# Antibody Fv design against a helix-turn-helix protein from Rhodospirillales

Target, a Rhodospirillales helix-turn-helix protein: MAYKKKPNPQPIQAAEPISRLLTPEEAGQLMGVAAQTLAHWRNRGCGPRYLTLTARCIRYDEAVLRAWLDSRIRASTAENEE

Starting Fv, with each chain numbered sequentially: VH: QVQLVQSGAEVKKPGSSVKVSCKASGGTSGVPLWSWVRQAPGQGLEWMGWIIPTLRKTNYAQKFQGRVIITADESSNTAYMELNSLKSEDTAVYYCAKDNYQLFLDEGKVKVRQVLIWGQGTMVTVSS VL: DIVLTQTPLSLPVSLGDQASISCRSSQSLLDSNGNNNLHWYLQKPGQSPKLLIYKASNRASGVPDRFSGSGSGTDFTLKISRVEAEDLGVYFCSQTDGSLRWTFGAGTKLELK

This is the structural model for those sequences.
């Protein structure tokens, strides 16, 4: 079953730049996680939003991904020290 | 273990500039945040700014805005701090510190943990 | 700007003493997630700072249990139950705000009488 963001049919807002679509491998490199970890999160219904372009083609919008990552960092400033 | 190694001590004249490097050895996953903190002799710690290279973001303390430039080279795992228009009161030890933000799943939510490490410090002396 | 005020600035002790260091913030450090974003560092002579306590009360990895942190909002305390020689140095409290900007207290020098 494909997991994807359902588009909301609303007008495009002019403040958002066009963003590159990343493969799971590229998204993982940006976030410091393995692509397999992102797949696990998609199956669990958590993690950053993604697009299903075809049944087997998953992509992450770079601007959305960066904003999501920024929000995670700001929300948890010292959860734990290893 | 990850270590931060900073460039060597420098002696500078007033009005000049200094650029200190900070290289992380060893591999770490996660999203790096590089901070620069200085300490004048016998004084406390003073935050200068940070960079998050993967988010293309910097933030500078107001005191240093316009004089400090913080950059990073992700391919060499190195951050840099450049301080311009040096004055005698800029004489200090300059530290880099690196947070490595690691994402993990806990109770159905993606959370972040930090691993903070400090460099050994770089003495910068500004004298005529 | 957030100001952190540490007291005392100098704390002479004998080995085995209990020590207590205070940090007061000009603004509440309790964030919307319920975390107190106040941290404690130890800087030994000639060394870089080392994290001791994060988020007011959590010991960093490898920190002995004789160190404890407490407090919430604006008033925070670091306690050392039995001071050892390796504990001597300067203790700093610090905070990180919602823009990840740092502020440091002036420091408390823990030293032998």
């Amino acid at each position: 079953m494909a997991y994807k963001k359902k588009p909301n049919p609303q007008p495009i807002q002019a403040a958002e730049p066009i963003s590159r679509l990343l493969t799971p491998e590229e998204a993982g490199q940006l976030m410091g996680v393995a692509a397999q970890t992102l797949a696990h999160w998609r199956n669990r219904g958590c993690g950053p939003r993604y697009l299903t372009l075809t049944a087997r083609c998953i992509r992450y919008d770079e601007a959305v991904l960066r904003a999501w990552l920024d929000s995670r960092i700001r929300a948890s400033t010292a959860e734990n020290e290893e | 273990q990850v270590q931060l190694v900073q460039s060597g001590a420098e002696v500078k004249k007033p009005g000049s500039s200094v650029k200190v490097s900070c290289k992380a050895s060893g591999g770490t996953s996660g999203v790096p945040l590089w901070s620069w903190v200085r300490q004048a002799p016998g004084q406390g710690l003073e935050w200068m700014g940070w960079i998050i290279p993967t988010l293309r973001k910097t933030n500078y303390a107001q005191k240093f805005q316009g004089r400090v430039i913080i950059t990073a080279d992700e391919s060499s795992n190195t951050a840099y701090m450049e301080l311009n228009s040096l004055k005698s009161e800029d004489t200090a030890v300059y530290y880099c510190a690196k947070d490595n933000y690691q994402l993990f799943l806990d109770e159905g939510k993606v959370k972040v943990r930090q691993v903070l490490i400090w460099g050994q410090g770089t003495m910068v002396t500004v004298s005529s | 700007d957030i100001v952190l005020t540490q007291t005392p600035l100098s704390l002479p002790v004998s080995l085995g003493d209990q020590a207590s260091i205070s940090c007061r913030s000009s603004q509440s450090l309790l964030d919307s997630n319920g975390n107190n974003n106040l941290h404690w560092y130890l800087q030994k002579p000639g060394q870089s700072p080392k994290l001791l306590i994060y988020k007011a009360s959590n010991r960093a990895s490898g920190v002995p249990d004789r160190f404890s942190g407490s407090g919430s909002g604006t008033d925070f305390t670091l306690k050392i139950s039995r001071v050892e020689a390796e504990d001597l140095g300067v203790y700093f409290c610090s905070q990180t705000d919602g823009s990840l900007r740092w502020t440091f207290g002036a420091g408390t020098k823990l030293e032998l009488k």

All structures and binding outcomes here are a model's in silico predictions, and none has been measured.

1. VL D97N is predicted to be tolerated, ranking level with its parent, the starting design. VL Asp97, in CDR-L3, has no consistent contact with the target, and asparagine only grazes target Thr77. The negative charge seems to matter little at this peripheral site, and the parent stays.

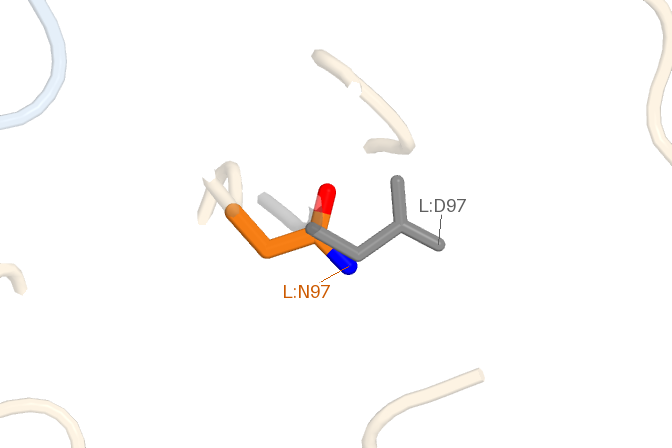
VL D97N, with the old side chain gray and the new one orange; target residues, blue in close-ups, are too distant to appear here. Throughout, dashed lines are the polar contacts of just the one model drawn; the text counts only contacts that most of the models share.

2. VH L103V underperforms badly in silico and is discarded. In the parent, this CDR-H3 leucine nestles among target Met31, Val33, Trp41, Leu69 and Arg72, a largely hydrophobic patch. The model cannot place the mutant with confidence. Valine is shorter and branches nearer the backbone, so it probably cannot fill the same space despite being nonpolar too.

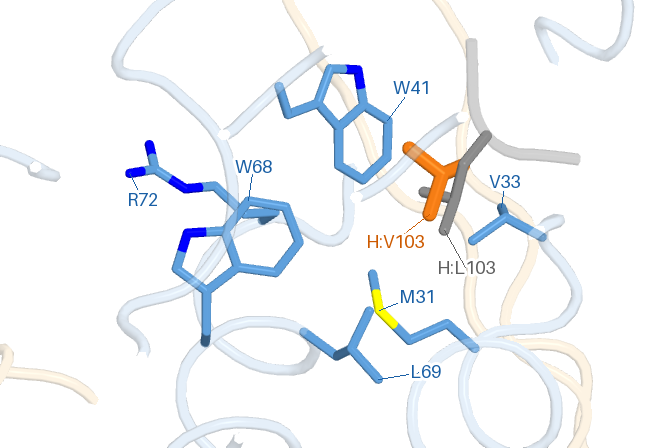
VH L103V with target Met31, Val33, Trp41, Trp68, Leu69 and Arg72.

3. VH V115K comes out ahead in the prediction and becomes the parent. Neither valine nor lysine holds a stable target contact from this CDR-H3 position. Elsewhere, VH Thr54 now rests against target Leu30, and VH Leu103 against target Trp68. The benefit may be indirect, perhaps through the way the loop sits, but local contacts do not explain it.

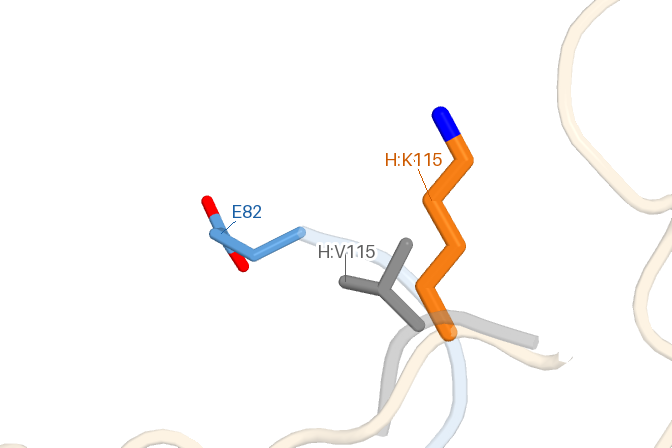
VH V115K with target Glu82.

4. The mutant combining VH V31T, K57L and G108F with VL K55D is a much poorer predicted binder and is dropped. In the parent, VH Val31 lies against target Met31, Leu69 and Ile73, VH Lys57 forms a salt bridge with target Asp70, and VH Gly108 skims target Arg44 and Cys46. VL Lys55 meets target Ala78 and Glu79, hydrogen bonding to the backbone of the former. No reliable pose emerges for the mutant. A hydroxyl in a nonpolar patch, a lost salt bridge, added bulk and a charge reversal near the target's acidic tail could each contribute.

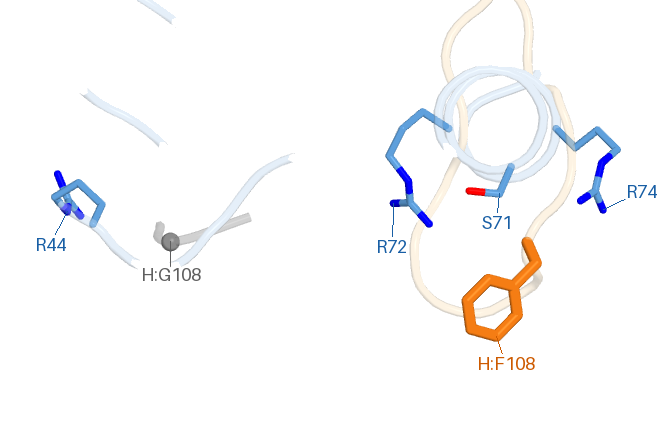
VH G108F, overlaid on the parent's pose, with target Arg44, Ser71, Arg72 and Arg74.

5. VL Y54F leaves predicted binding about the same and is not kept. This framework tyrosine leans on target Asn80 and hydrogen bonds to its backbone. Phenylalanine preserves the packing without the bond, which suggests that the hydroxyl is dispensable.

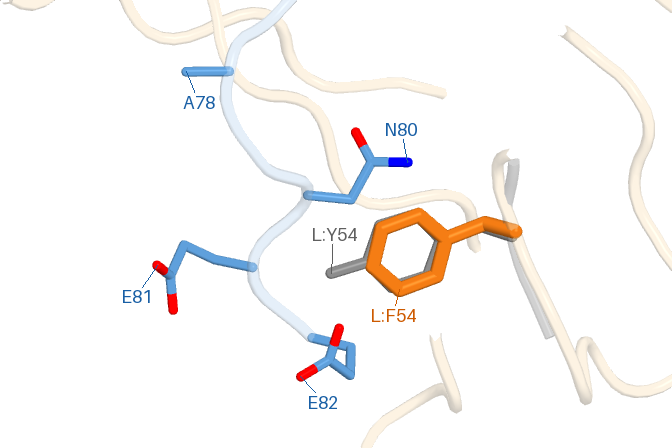
VL Y54F with target Ala78, Asn80, Glu81 and Glu82.

6. VH L105E outperforms the parent in silico and replaces it. The CDR-H3 leucine lies against target Trp41, Arg44 and Cys46. Glutamate still packs against Trp41 and Arg44 and adds a salt bridge to the arginine, the likely source of the gain. Nearby contacts shift as well: VH Val110 picks up target Cys46, while VH Leu103 gives up target Trp41.

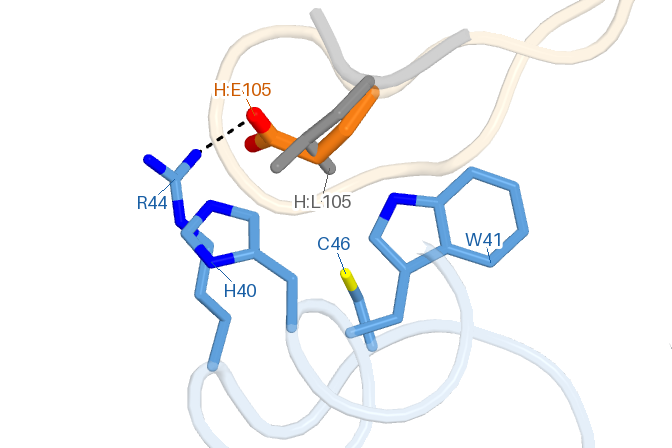
VH L105E with target His40, Trp41, Arg44 and Cys46.

7. Together, VH V31I, E105M, E107D and K115T come out behind in the prediction, so the parent stands. VH Ile31 keeps target Leu69 and Ile73 but loses Met31. VH Met105 covers target Trp41, Arg44 and Cys46 without a salt bridge. VH position 107 has no regular partner in either form, and VH position 115 trades a faint contact with target Glu82 for one with Glu79. VH Leu103 also loses target Leu69. Removing the charge pair is a plausible cause, though the altered hydrophobic packing may matter too.

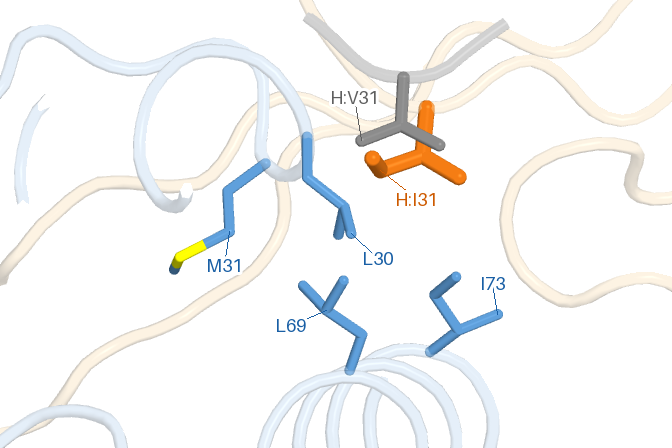
VH V31I with target Leu30, Met31, Leu69 and Ile73.

8. With VH L55F, V112I and R113S plus VL K55R, the Fv is far less likely to bind, by the model, and the set is rejected. The parent's VH Leu55 sits along target Arg66, Leu69 and Asp70, and VH Val112 against target Arg72 and Ser76. VH Arg113 brushes target Glu81, while VL Lys55 hydrogen bonds to the backbone of target Thr77. Larger side chains at VH 55 and 112 might crowd the target helix, but the mutant's placement is too uncertain to show this, and no substitution can be singled out.

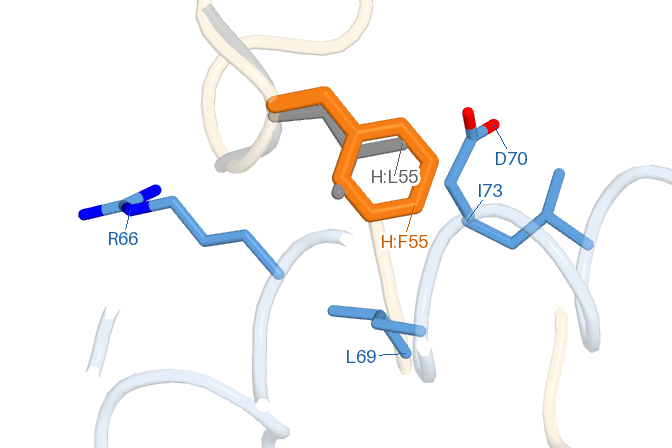
VH L55F, overlaid on the parent's pose, with target Arg66, Leu69, Asp70 and Ile73.

9. VL Y54F, now on the parent carrying VH Glu105, is again neutral in the prediction and is not adopted. Here the tyrosine only just reaches target Asn80, and phenylalanine has no lasting contact. There appears to be little interaction to lose.

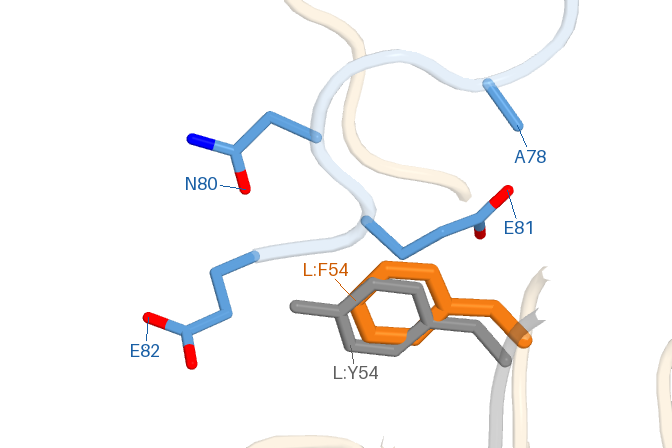
VL Y54F shown with target Ala78, Asn80, Glu81 and Glu82.

10. The combination of VH R56N, E105D and K115H with VL S99Q is predicted to be severely damaging, and the parent is retained. In the parent, VH Arg56 forms a salt bridge with target Glu62, although it also lies near the like-charged Arg66, and VH Glu105 pairs with target Arg44. VH Lys115 and VL Ser99 lightly touch target Glu82 and Arg74, respectively. The mutant has no dependable pose. Asparagine cannot make the Glu62 salt bridge, and aspartate may be too short for Arg44, but neither effect is isolated.

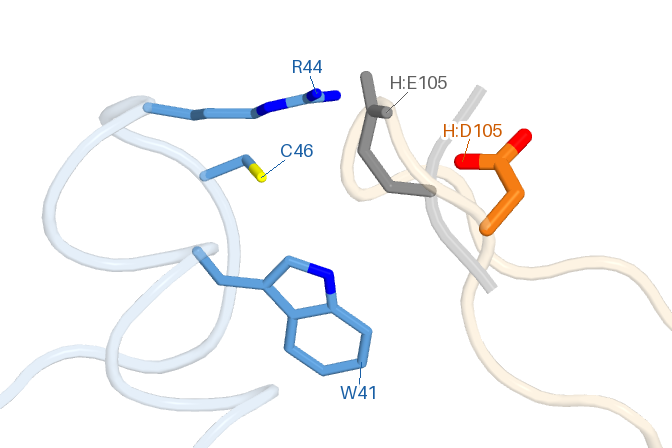
VH E105D, overlaid on the parent's pose, with target Trp41, Arg44 and Cys46.

11. VH Q114R with VL Y54F, D97N and S99D gives a better predicted binder, and all four substitutions are carried forward. In CDR-L3, VL Asp99 turns a glancing contact with target Arg74 into a salt bridge, while VL Asn97 has no steady partner. VH Arg114 exchanges glutamine's hydrogen bond to target Ser76 for loose contacts with Ser76, Glu79, Asn80 and Glu81. VL Phe54 settles against target Asn80, and VH Thr54 loses target Leu30. Since Y54F and D97N are each neutral alone, the new salt bridge or the added positive charge near the acidic tail is the likelier cause, though their shares cannot be separated.

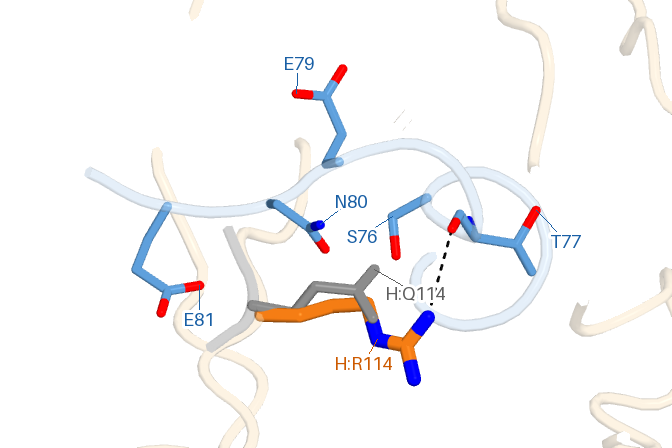
VH Q114R with target Ser76, Thr77, Glu79, Asn80 and Glu81.

12. VH D99T makes binding more likely, by the model, and this mutant is the new parent. The position lies at the base of CDR-H3, where neither aspartate nor threonine consistently meets the target. Contacts do not account for the gain, and an effect on loop shape is only a guess.

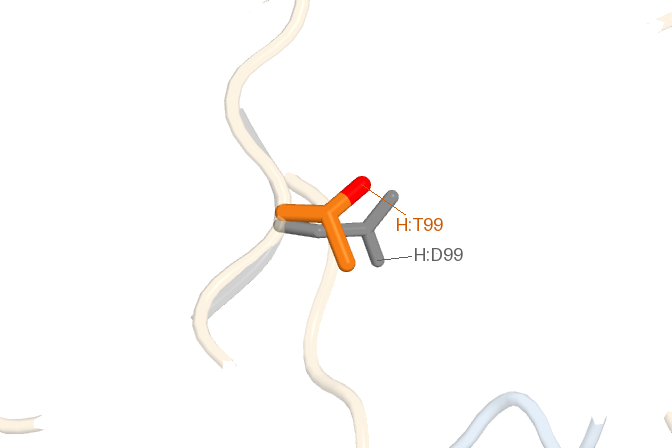
VH D99T, with no target residue near enough to be drawn.

13. A mutant bearing VH G108F, R113Q and R114Y and VL A60D underperforms in silico and is set aside. VH Phe108 rests on target Arg44, where glycine only grazes Cys46. VH Tyr114 forms a backbone-to-backbone hydrogen bond with target Glu81 in place of arginine's packing against Ala78 and Glu79. The light contacts of VH position 113 move from target Asn80 and Glu82 to Ala78, Glu79 and Glu81, and VL Asp60 newly brushes target Asn80. Removing two arginines and adding an aspartate beside this acidic stretch may outweigh the new contacts.

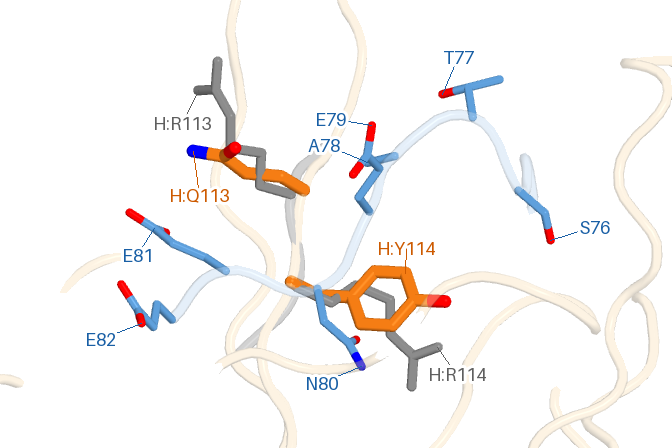
VH R114Y and R113Q with target residues Ser76 through Glu82.

14. VH L55M is a poorer predicted binder, so leucine stays. This CDR-H2 leucine spans target Arg66, Leu69 and Asp70, whereas methionine keeps only Leu69 and Asp70. The branched side chain probably fits this helix face better than a flexible, unbranched one.

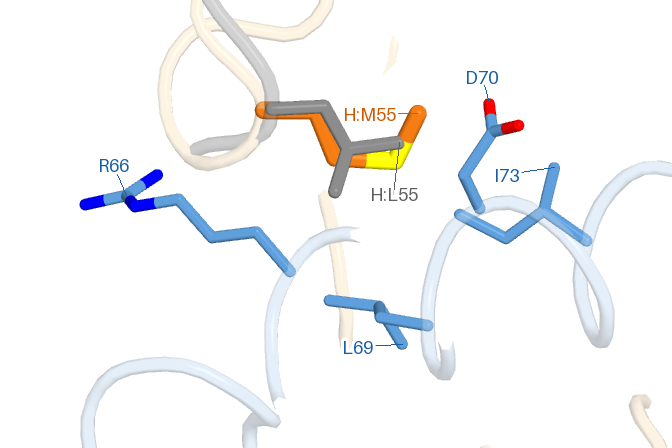
VH L55M with target Arg66, Leu69, Asp70 and Ile73.

15. VH V112A is predicted to be tolerated but does not displace the parent. Valine's packing against target Arg72 and Ser76 gives way to a backbone hydrogen bond with Ser76, and VH Leu103 also loses target Arg72. Either the bond compensates or that packing contributes little.

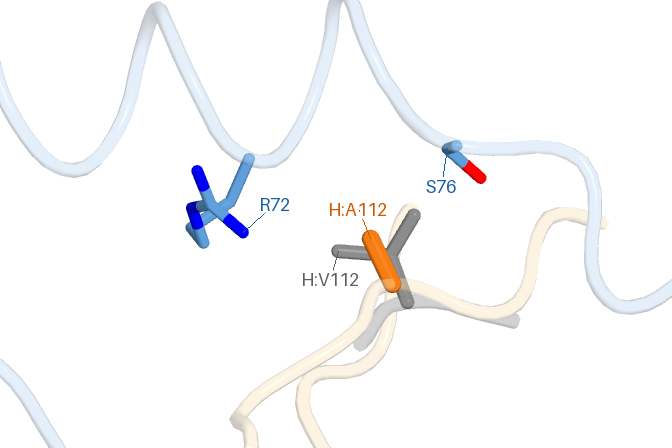
VH V112A with target Arg72 and Ser76.

16. VH Y101F comes out level in the prediction, leaving the parent in place. Both rings lie against target Ile73, so the hydroxyl appears unnecessary. VH Leu103 loses its contacts with target Met31 and Arg72 at no evident cost.

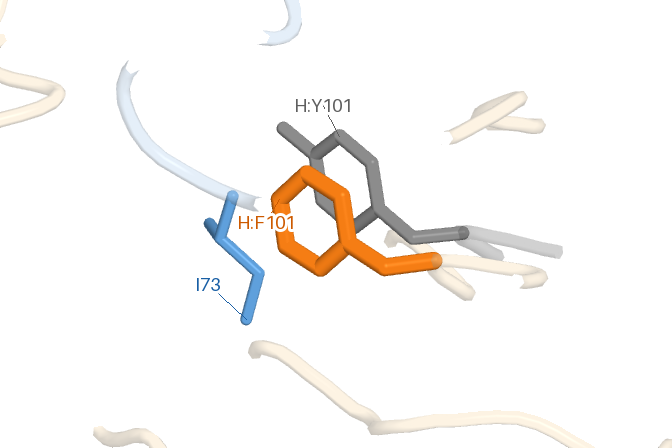
VH Y101F with target Ile73.

The best design overall is mutant 12, which carries VH D99T, L105E, Q114R and V115K with VL Y54F, D97N and S99D. It is a far better predicted binder than the starting Fv, and its interface is modelled with confidence.

Final sequence: VH: QVQLVQSGAEVKKPGSSVKVSCKASGGTSGVPLWSWVRQAPGQGLEWMGWIIPTLRKTNYAQKFQGRVIITADESSNTAYMELNSLKSEDTAVYYCAKTNYQLFEDEGKVKVRRKLIWGQGTMVTVSS VL: DIVLTQTPLSLPVSLGDQASISCRSSQSLLDSNGNNNLHWYLQKPGQSPKLLIFKASNRASGVPDRFSGSGSGTDFTLKISRVEAEDLGVYFCSQTNGDLRWTFGAGTKLELK

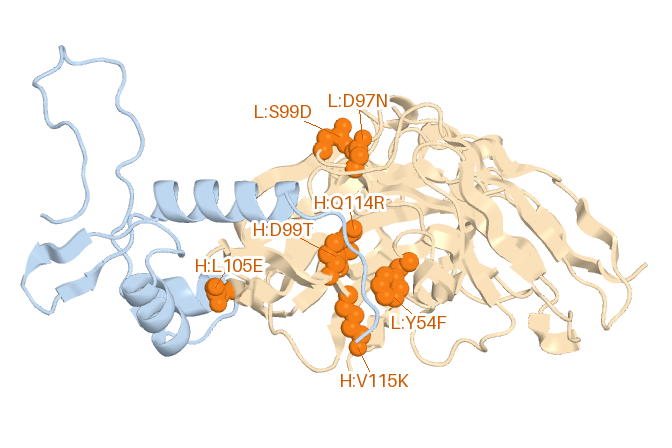
The final complex, with the target pale blue, the binder pale orange and the side chains that differ from the start as orange spheres.

The predictions favor a closely fitted hydrophobic center. VH Val31, Leu55, Tyr101 and Leu103 cover the surface around target Met31, Val33, Leu69 and Ile73, while VH Val110 meets target Trp41, Cys46 and Trp68. Single substitutions support leucine at VH 103 most strongly, and also at VH 55. There is more freedom at VH 101 and VL 54, which accept tyrosine or phenylalanine, and at VH 112, which accepts alanine.

Around that center, the model prefers complementary charges. The clearest case is VH Glu105 against target Arg44. VH Arg56 with target Glu62, VH Lys57 with target Asp70, VL Asp99 with target Arg74, and VH Arg114 and VL Lys55 near the acidic tail fit the same pattern, but their support comes from combined substitutions. Lysine at VH 115 and threonine at VH 99 are each favored for reasons the contacts leave open.

The predictions argue against shortening VH Leu103 to valine or replacing VH Leu55 with methionine. Less certainly, they also discourage breaking the surrounding salt bridges or making the binder more negative where it faces target Glu79, Glu81 and Glu82.